The binder covers a largely helical, acidic face of an HTH hxlR-type domain-containing protein, along with neighbouring loops. Every structure and outcome here is computed, not measured.

Target: MSVNCKSSYNCPVEATIDLIGGKYKSVILWHLMGKTLRYSELHKLVPKATDKMLAQQLRELENDGLINRKVYPVVPPKTEYSLTDFGNTLAPILDAMCDWGTVYLDEVNILPTCCKSQK

Starting binder: SMSSPALMSRMLSLSRRVSEGPPDGDYGALEREFAALVRQARDSELELLRWRVQQRIERLEREGLAESEAARTLRRLKAHVEERQRERARAQ

Modelled complex:
């Protein structure tokens, strides 16, 4: 398991941001809670990310020890992602982010696409 | 009814505590408080609550806990939201 090698922080929140900061890392981790997903399934859940950006975010999460990457020796290659035990410890944080975001979306009168649940 | 971030935050917190399992095992107390607060929620808040409670149900189902007291209680929370939505639709 790879850990962040940065040797100083002014605040512990900085360490959290170094690991899950940026728009796509937390969303990726959110969708992996309780799931094992193929790369193509993750991309559908984060459609605004380019393939290059999504692949880079996944590599960083794996290097930081938050996700597992499993490659199956088939043609074409099948790659699956899941949370590590360490990654699963983020669940309370991800739940709080979702709840806070839900309050915010209510305040600005936006219903997220997943709330619509139609075709 | 009054809409506020505090109302949504409390209702979301109640649903989270149900999903985790209250330490004293009193799911009924959490459900009763949720049901009372639901009556104050706006239509848009009811939609978001229904969606978020459903997500919690689905996570428990993926974890093999579909028949747990937590999952059963979350389904009752969802039913309270849906009943309030129906009451609002009939009152027009």
């Amino acid at each position: 398991m790879s850990v962040n090698c940065k040797s100083s922080y002014n605040c512990p929140v900085e360490a959290t941001i170094d690991l899950i900061g940026g728009k796509y890392k937390s969303v990726i981790l959110w969708h992996l809670m309780g799931k094992t997903l193929r790369y193509s399934e993750l991309h559908k859940l984060v459609p605004k990310a380019t393939d290059k950006m999504l692949a880079q975010q996944l590599r960083e999460l794996e290097n930081d020890g938050l996700i597992n990457r499993k490659v199956y020796p088939v043609v074409p290659p099948k790659t699956e992602y899941s949370l590590t035990d360490f990654g699963n410890t983020l669940a309370p944080i991800l739940d709080a982010m979702c709840d806070w975001g839900t309050v915010y979306l209510d305040e600005v009168n936006i219903l997220p696409t997943c709330c619509k649940s139609q075709k | 009814s009054m809409s506020s971030p505090a109302l949504m935050s409390r209702m979301l917190s109640l649903s989270r505590r149900v999903s985790e399992g209250p330490p004293d095992g009193d799911y009924g107390a959490l459900e009763r408080e949720f049901a009372a607060l639901v009556r104050q929620a706006r239509d848009s808040e009811l939609e978001l609550l229904r969606w978020r409670v459903q997500q919690r149900i689905e996570r428990l189902e993926r974890e093999g806990l579909a028949e747990s007291e937590a999952a059963r209680t979350l389904r009752r929370l969802k039913a309270h939201v849906e009943e309030r939505q129906r009451e609002r639709a009939r009152a027009q």

The target presents Asp95, Asp99, Asp106 and Glu107, with less polar surface around Cys98, Thr102, Val103 and Leu111. The binder approaches with helices 1 and 3. Each trial mutates the template, the best binder so far.

With p.Pro5Val, p.Arg52Lys and p.Arg59Glu, the binder is predicted to grip far worse. No reliable pose emerges. In the template, loop residue Pro5 touches target Glu107, while helix 3's Arg52 bridges target Asp95 and Asp99, and Arg59 also pairs with Asp95. Glutamate there probably turns attraction into repulsion.

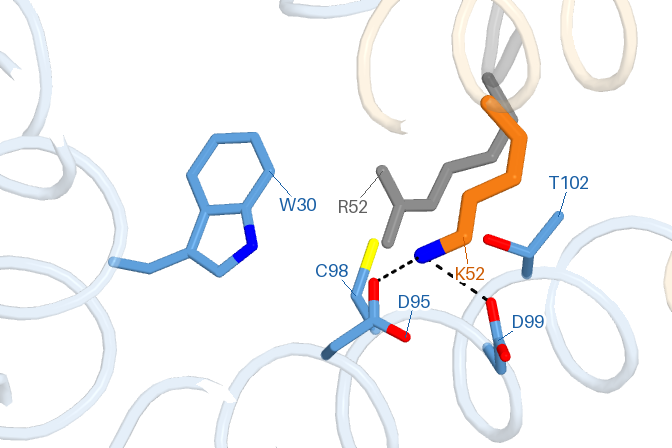
p.Arg52Lys near target Asp95, Cys98 and Asp99, with the old side chain gray, the new orange and target residues blue. The close-ups each come from a single predicted structure, whose polar contacts are dashed; the text counts only contacts that most of the models share.

Next come p.Met8Val, p.Leu12Tyr and p.Trp51Leu. The predicted verdict is a large loss, with docking uncertain. On helix 1, Met8 normally meets target Asp106, and Leu12 meets target Asp99 and Thr102. Helix 3's Trp51 covers target Cys98, Cys114 and Cys115 and hydrogen-bonds to the Cys114 backbone. Leucine has neither its broad ring nor its side-chain donor.

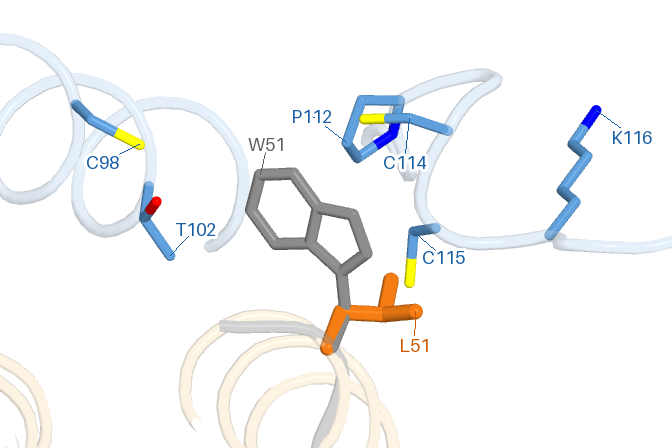
p.Trp51Leu, overlaid on the template pose, near target Cys98, Cys114 and Cys115.

The p.Pro5Asp, p.Leu12Met, p.Leu48Met variant is expected to bind far worse. Helix 3's Leu48 ordinarily nestles among target Thr102, Asp106, Leu111 and Pro112. The methionines are more flexible, and aspartate could repel target Glu107, but without a dependable pose these are guesses.

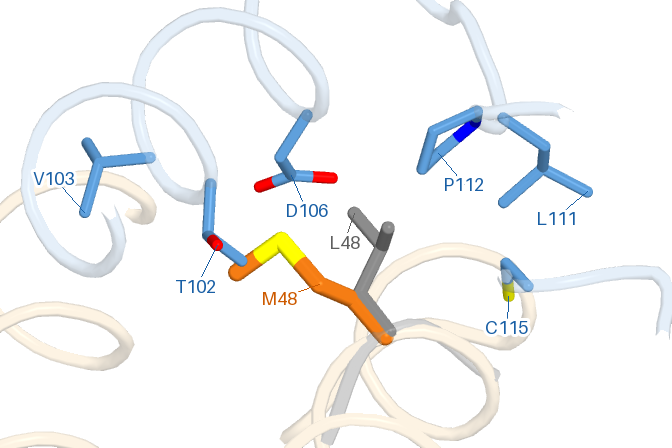
p.Leu48Met, overlaid on the template pose, near target Thr102, Leu111 and Pro112.

With p.Leu12His, p.Glu47Gly and p.Arg52Lys, the modelled grip is much weaker. Placement is unresolved. Glu47 only grazes target Leu111 and Cys115, though glycine could loosen helix 3. Lysine keeps Arg52's charge but lacks the forked guanidinium suited to spanning two aspartates.

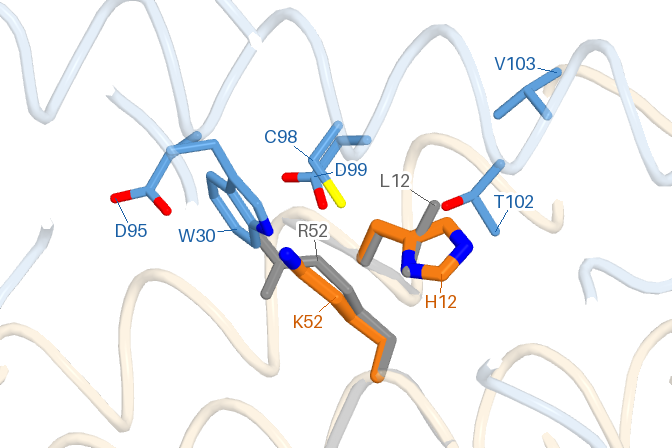
p.Arg52Lys and p.Leu12His, overlaid on the template pose, near target Asp95, Asp99 and Thr102.

For p.Met8Lys, p.Ser44Met and p.Arg52Asn, the computed verdict is a large loss. No trustworthy complex forms. Ser44, on helix 3, only brushes target Asp106, so I would suspect the short, neutral Asn52, which cannot replace arginine's salt bridges.

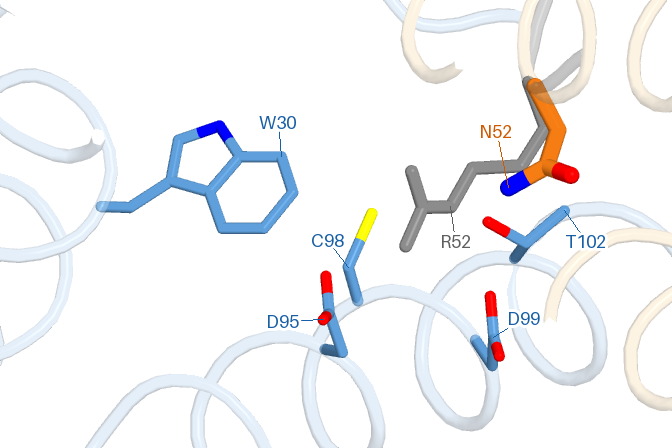
p.Arg52Asn, overlaid on the template pose, near target Asp95 and Asp99.

The p.Pro5Ser, p.Leu12Tyr, p.Arg16Lys variant is predicted to bind worse. Its pose is doubtful. Helix 1's Arg16 scarcely reaches target Asp99, and lysine conserves its charge; tyrosine may be too bulky for Leu12's seat against target Thr102.

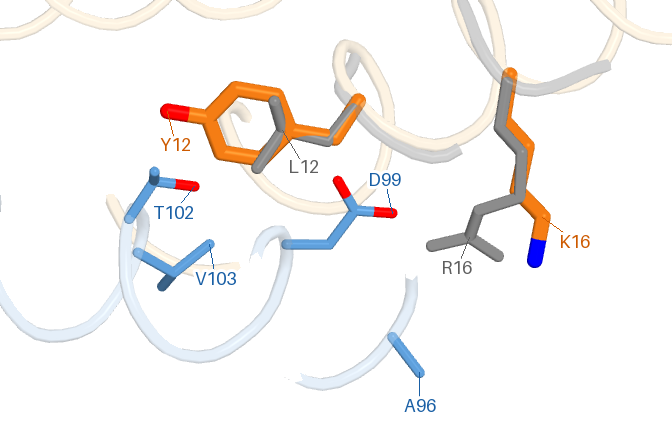
p.Leu12Tyr and p.Arg16Lys near target Asp99, Thr102 and Val103.

With p.Leu12Tyr, p.Arg59Asn and p.Arg62Met, the expected grip is far worse. The binder finds no convincing position. In the template, Arg59 lies against target Met33 as well as Asp95, and Arg62, further along helix 3, hydrogen-bonds to that methionine's backbone. Both charges go, but the tyrosine confounds any attribution.

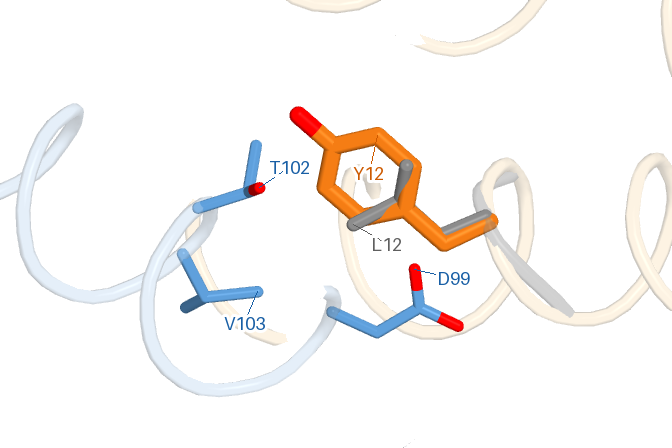
p.Leu12Tyr, overlaid on the template pose, near target Asp99, Thr102 and Val103.

Take p.Pro5Asn, p.Ser9His and p.Arg52Leu. The prediction is a large loss, without a credible pose. Histidine adds bulk where helix 1's Ser9 skims target Val103, and Leu52 offers nothing to the target's paired carboxylates.

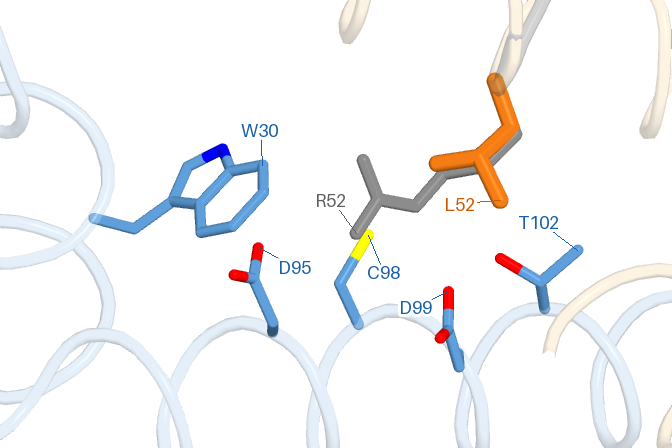
p.Arg52Leu, overlaid on the template pose, near target Asp95, Cys98 and Asp99.

The p.Leu12Pro, p.Arg16Lys, p.Arg52Gln variant binds worse in the prediction. Its contacts cannot be read reliably. Proline probably distorts helix 1, and glutamine can hydrogen-bond but cannot balance the charge on target Asp95 and Asp99.

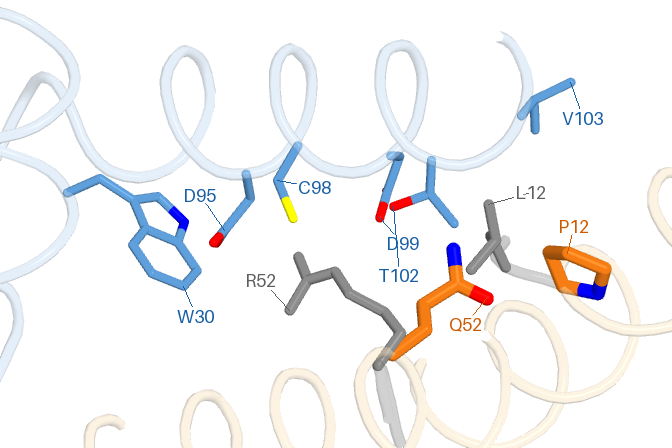
p.Arg52Gln and p.Leu12Pro near target Asp95, Asp99 and Thr102.

With p.Leu12Tyr, p.Arg16Phe and p.Arg62Lys, the predicted grip is far weaker. Docking is ambiguous. Two aromatics, a helical turn apart, may crowd the surface around target Asp99, and Lys62 keeps a positive charge near target Lys35.

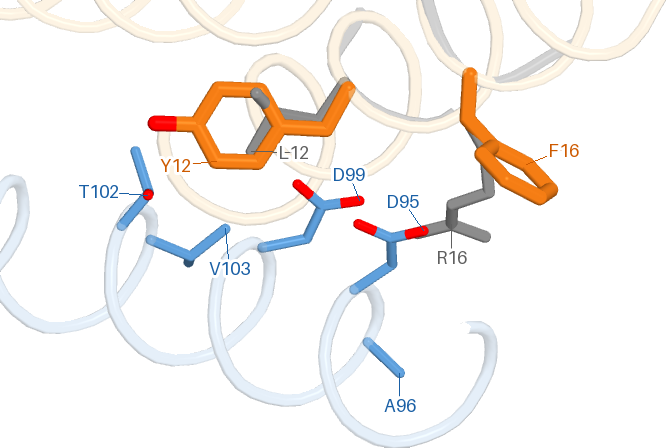
p.Leu12Tyr and p.Arg16Phe, overlaid on the template pose, near target Asp99 and Thr102.

For p.Arg16Gln, p.Leu48Ser and p.Arg62Leu, the computed verdict is roughly neutral, and the template stays. Ser48 gives up most of leucine's packing, and binder Glu45 no longer presses on target Asp106. Gln16 reaches target Asp95, while Leu62 rests on target Gly34 and Lys35, shedding both a hydrogen bond and a like-charge encounter. Gains and losses may cancel; evidently neither Leu48 nor Arg62 is indispensable.

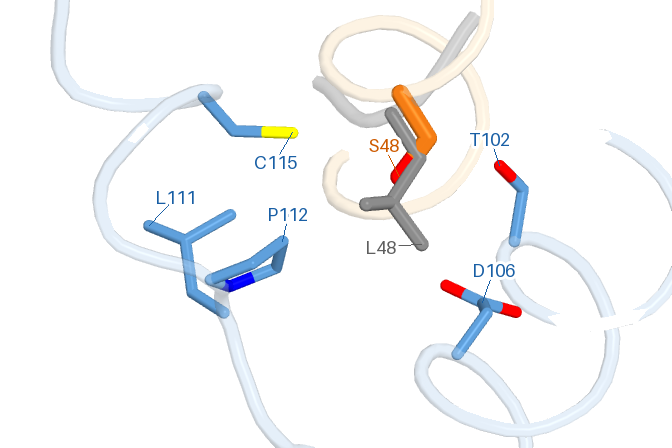
p.Leu48Ser near target Thr102, Asp106, Leu111 and Pro112.

The p.Ala6Pro, p.Ser9Ala, p.Ser44Thr variant is predicted to bind better. Pro6, in the opening loop, now brushes target Val103 and Glu107, Ala9 still skims Val103, and Thr44 extends lightly to target Asn109 and Leu111. Binder Met8 gains packing against target Thr102 and Val103, while Pro5 leaves target Glu107. Helix 1 may be settling more snugly, though no single mutation can take the credit. All three enter the template.

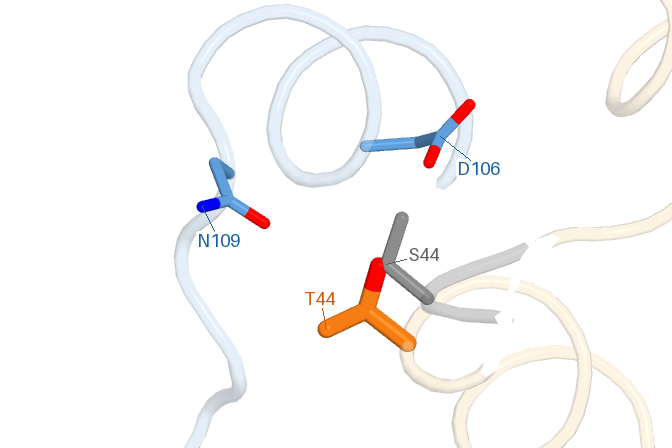
p.Ser44Thr near target Asp106 and Asn109.

With p.Ser4Pro, p.Pro5Arg and p.Arg84Glu, the modelled grip is worse. None of these positions had steady target contact. Pro4 now lies against target Glu107, Arg5 only grazes it, and Glu84 on helix 4 stays out of contact. The contacts do not explain the loss.

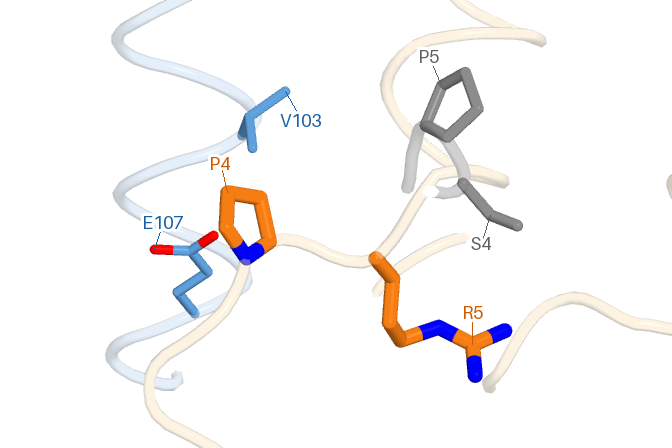
p.Ser4Pro and p.Pro5Arg near target Val103 and Glu107, with the template overlaid on the new pose.

Consider p.Leu12Phe, p.Leu48Val and p.Arg59Phe. The predicted verdict is a large loss, with no secure placement. Since serine was tolerated at 48, albeit in different company, I would look first to Phe12's bulk and the missing salt bridge to target Asp95.

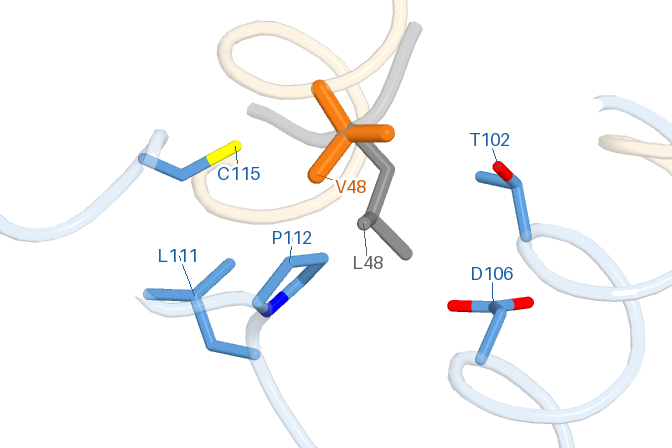
p.Leu48Val near target Thr102, Leu111 and Pro112.

The p.Leu12Ile, p.Glu45Gly, p.Glu63Arg variant is expected to bind far better. Ile12 keeps leucine's contacts with target Asp99 and Thr102. Gly45 replaces a carboxylate close to target Asp106 with a backbone hydrogen bond to it, while helix 3's Arg63 makes no steady contact. The binder's loop residue Arg42 gains a hydrogen bond to the target's Glu107 backbone, and Ala9 and Thr44 now pack against target Val103 and Asn109, respectively. Relieved repulsion plausibly permits a closer fit, though it is not tested alone. All three mutations carry forward.

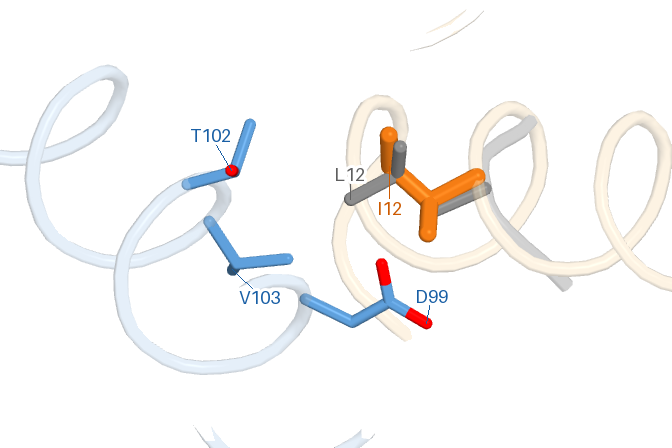
p.Leu12Ile near target Asp99, Thr102 and Val103.

With p.Glu47Gly, p.Arg59Met and p.Arg62Lys, the computed grip is far worse. Gly47 largely surrenders packing on target Leu111. Met59 still touches target Met33 but loses the Asp95 salt bridge, and Lys62 rests on target Gly34 without arginine's hydrogen bonds to the loop backbone. A new contact between binder Thr44 and target Ile110 apparently cannot compensate.

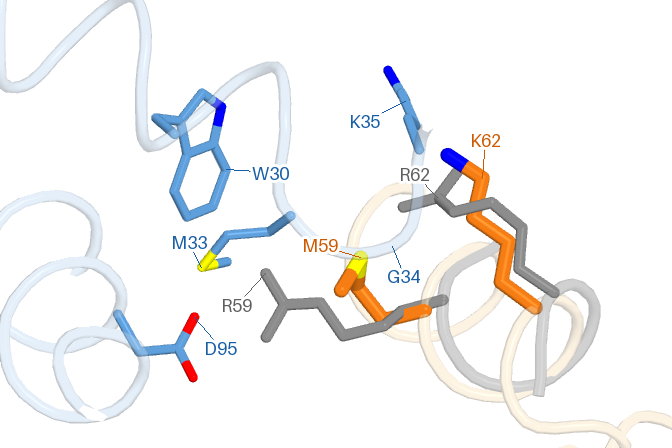
p.Arg62Lys and p.Arg59Met near target Met33, Gly34 and Asp95.

For p.Ala9Ile, p.Arg56Ser and p.Arg59Lys, the prediction is a large loss. Ile9 keeps contact with target Val103, but binder Pro6 loses it. Ser56 forfeits helix 3's second salt bridge to target Asp99. Lys59 retains target Asp95 but leaves Met33, so arginine may be valued for packing as well as charge. Binder Glu47 gains a hydrogen bond to target Ser117, seemingly too little in return.

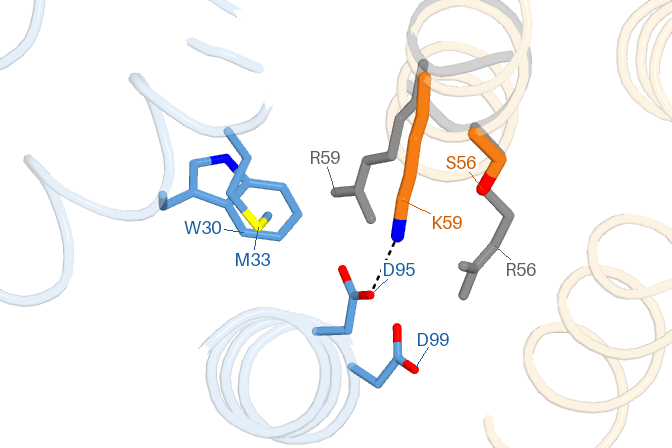
p.Arg59Lys and p.Arg56Ser near target Met33, Asp95 and Asp99.

The best design combines p.Ala6Pro, p.Ser9Ala, p.Leu12Ile, p.Ser44Thr, p.Glu45Gly and p.Glu63Arg. It has a confidently modelled interface and is predicted to bind far better than the starting binder.

Final binder: SMSSPPLMARMISLSRRVSEGPPDGDYGALEREFAALVRQARDTGLELLRWRVQQRIERLERRGLAESEAARTLRRLKAHVEERQRERARAQ

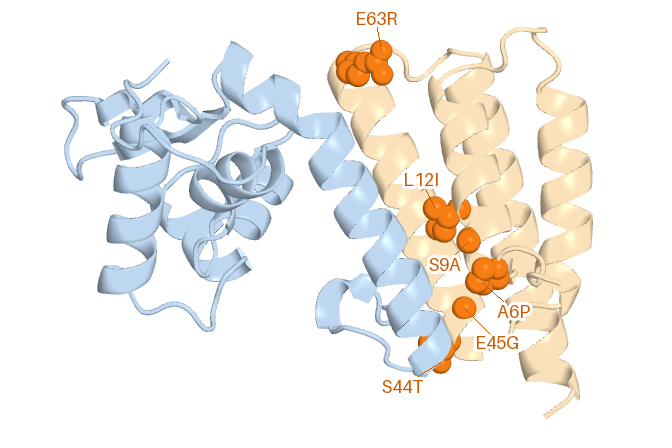
The final complex, target pale blue and binder pale orange, with side chains that differ from the start as orange spheres.

The predictions favor arginines at binder positions 52, 56 and 59, facing target Asp95 and Asp99, and at 42, facing target Asp106. They favor Trp51 over the target's cysteines, with Leu48 beside it, though 48 and 62 allow some latitude. Along target Thr102 and Val103, the preferred surface is nonpolar and modest in size: Pro6, Met8, Ala9 and Ile12. Near target Asp106 and Asn109, it is Thr44 and Gly45. The things to avoid appear to be an acid beside target Asp106, rings at binder position 12, and replacements for Arg52 or Arg59, even lysine. Because mutations always come in groups, each preference remains an inference.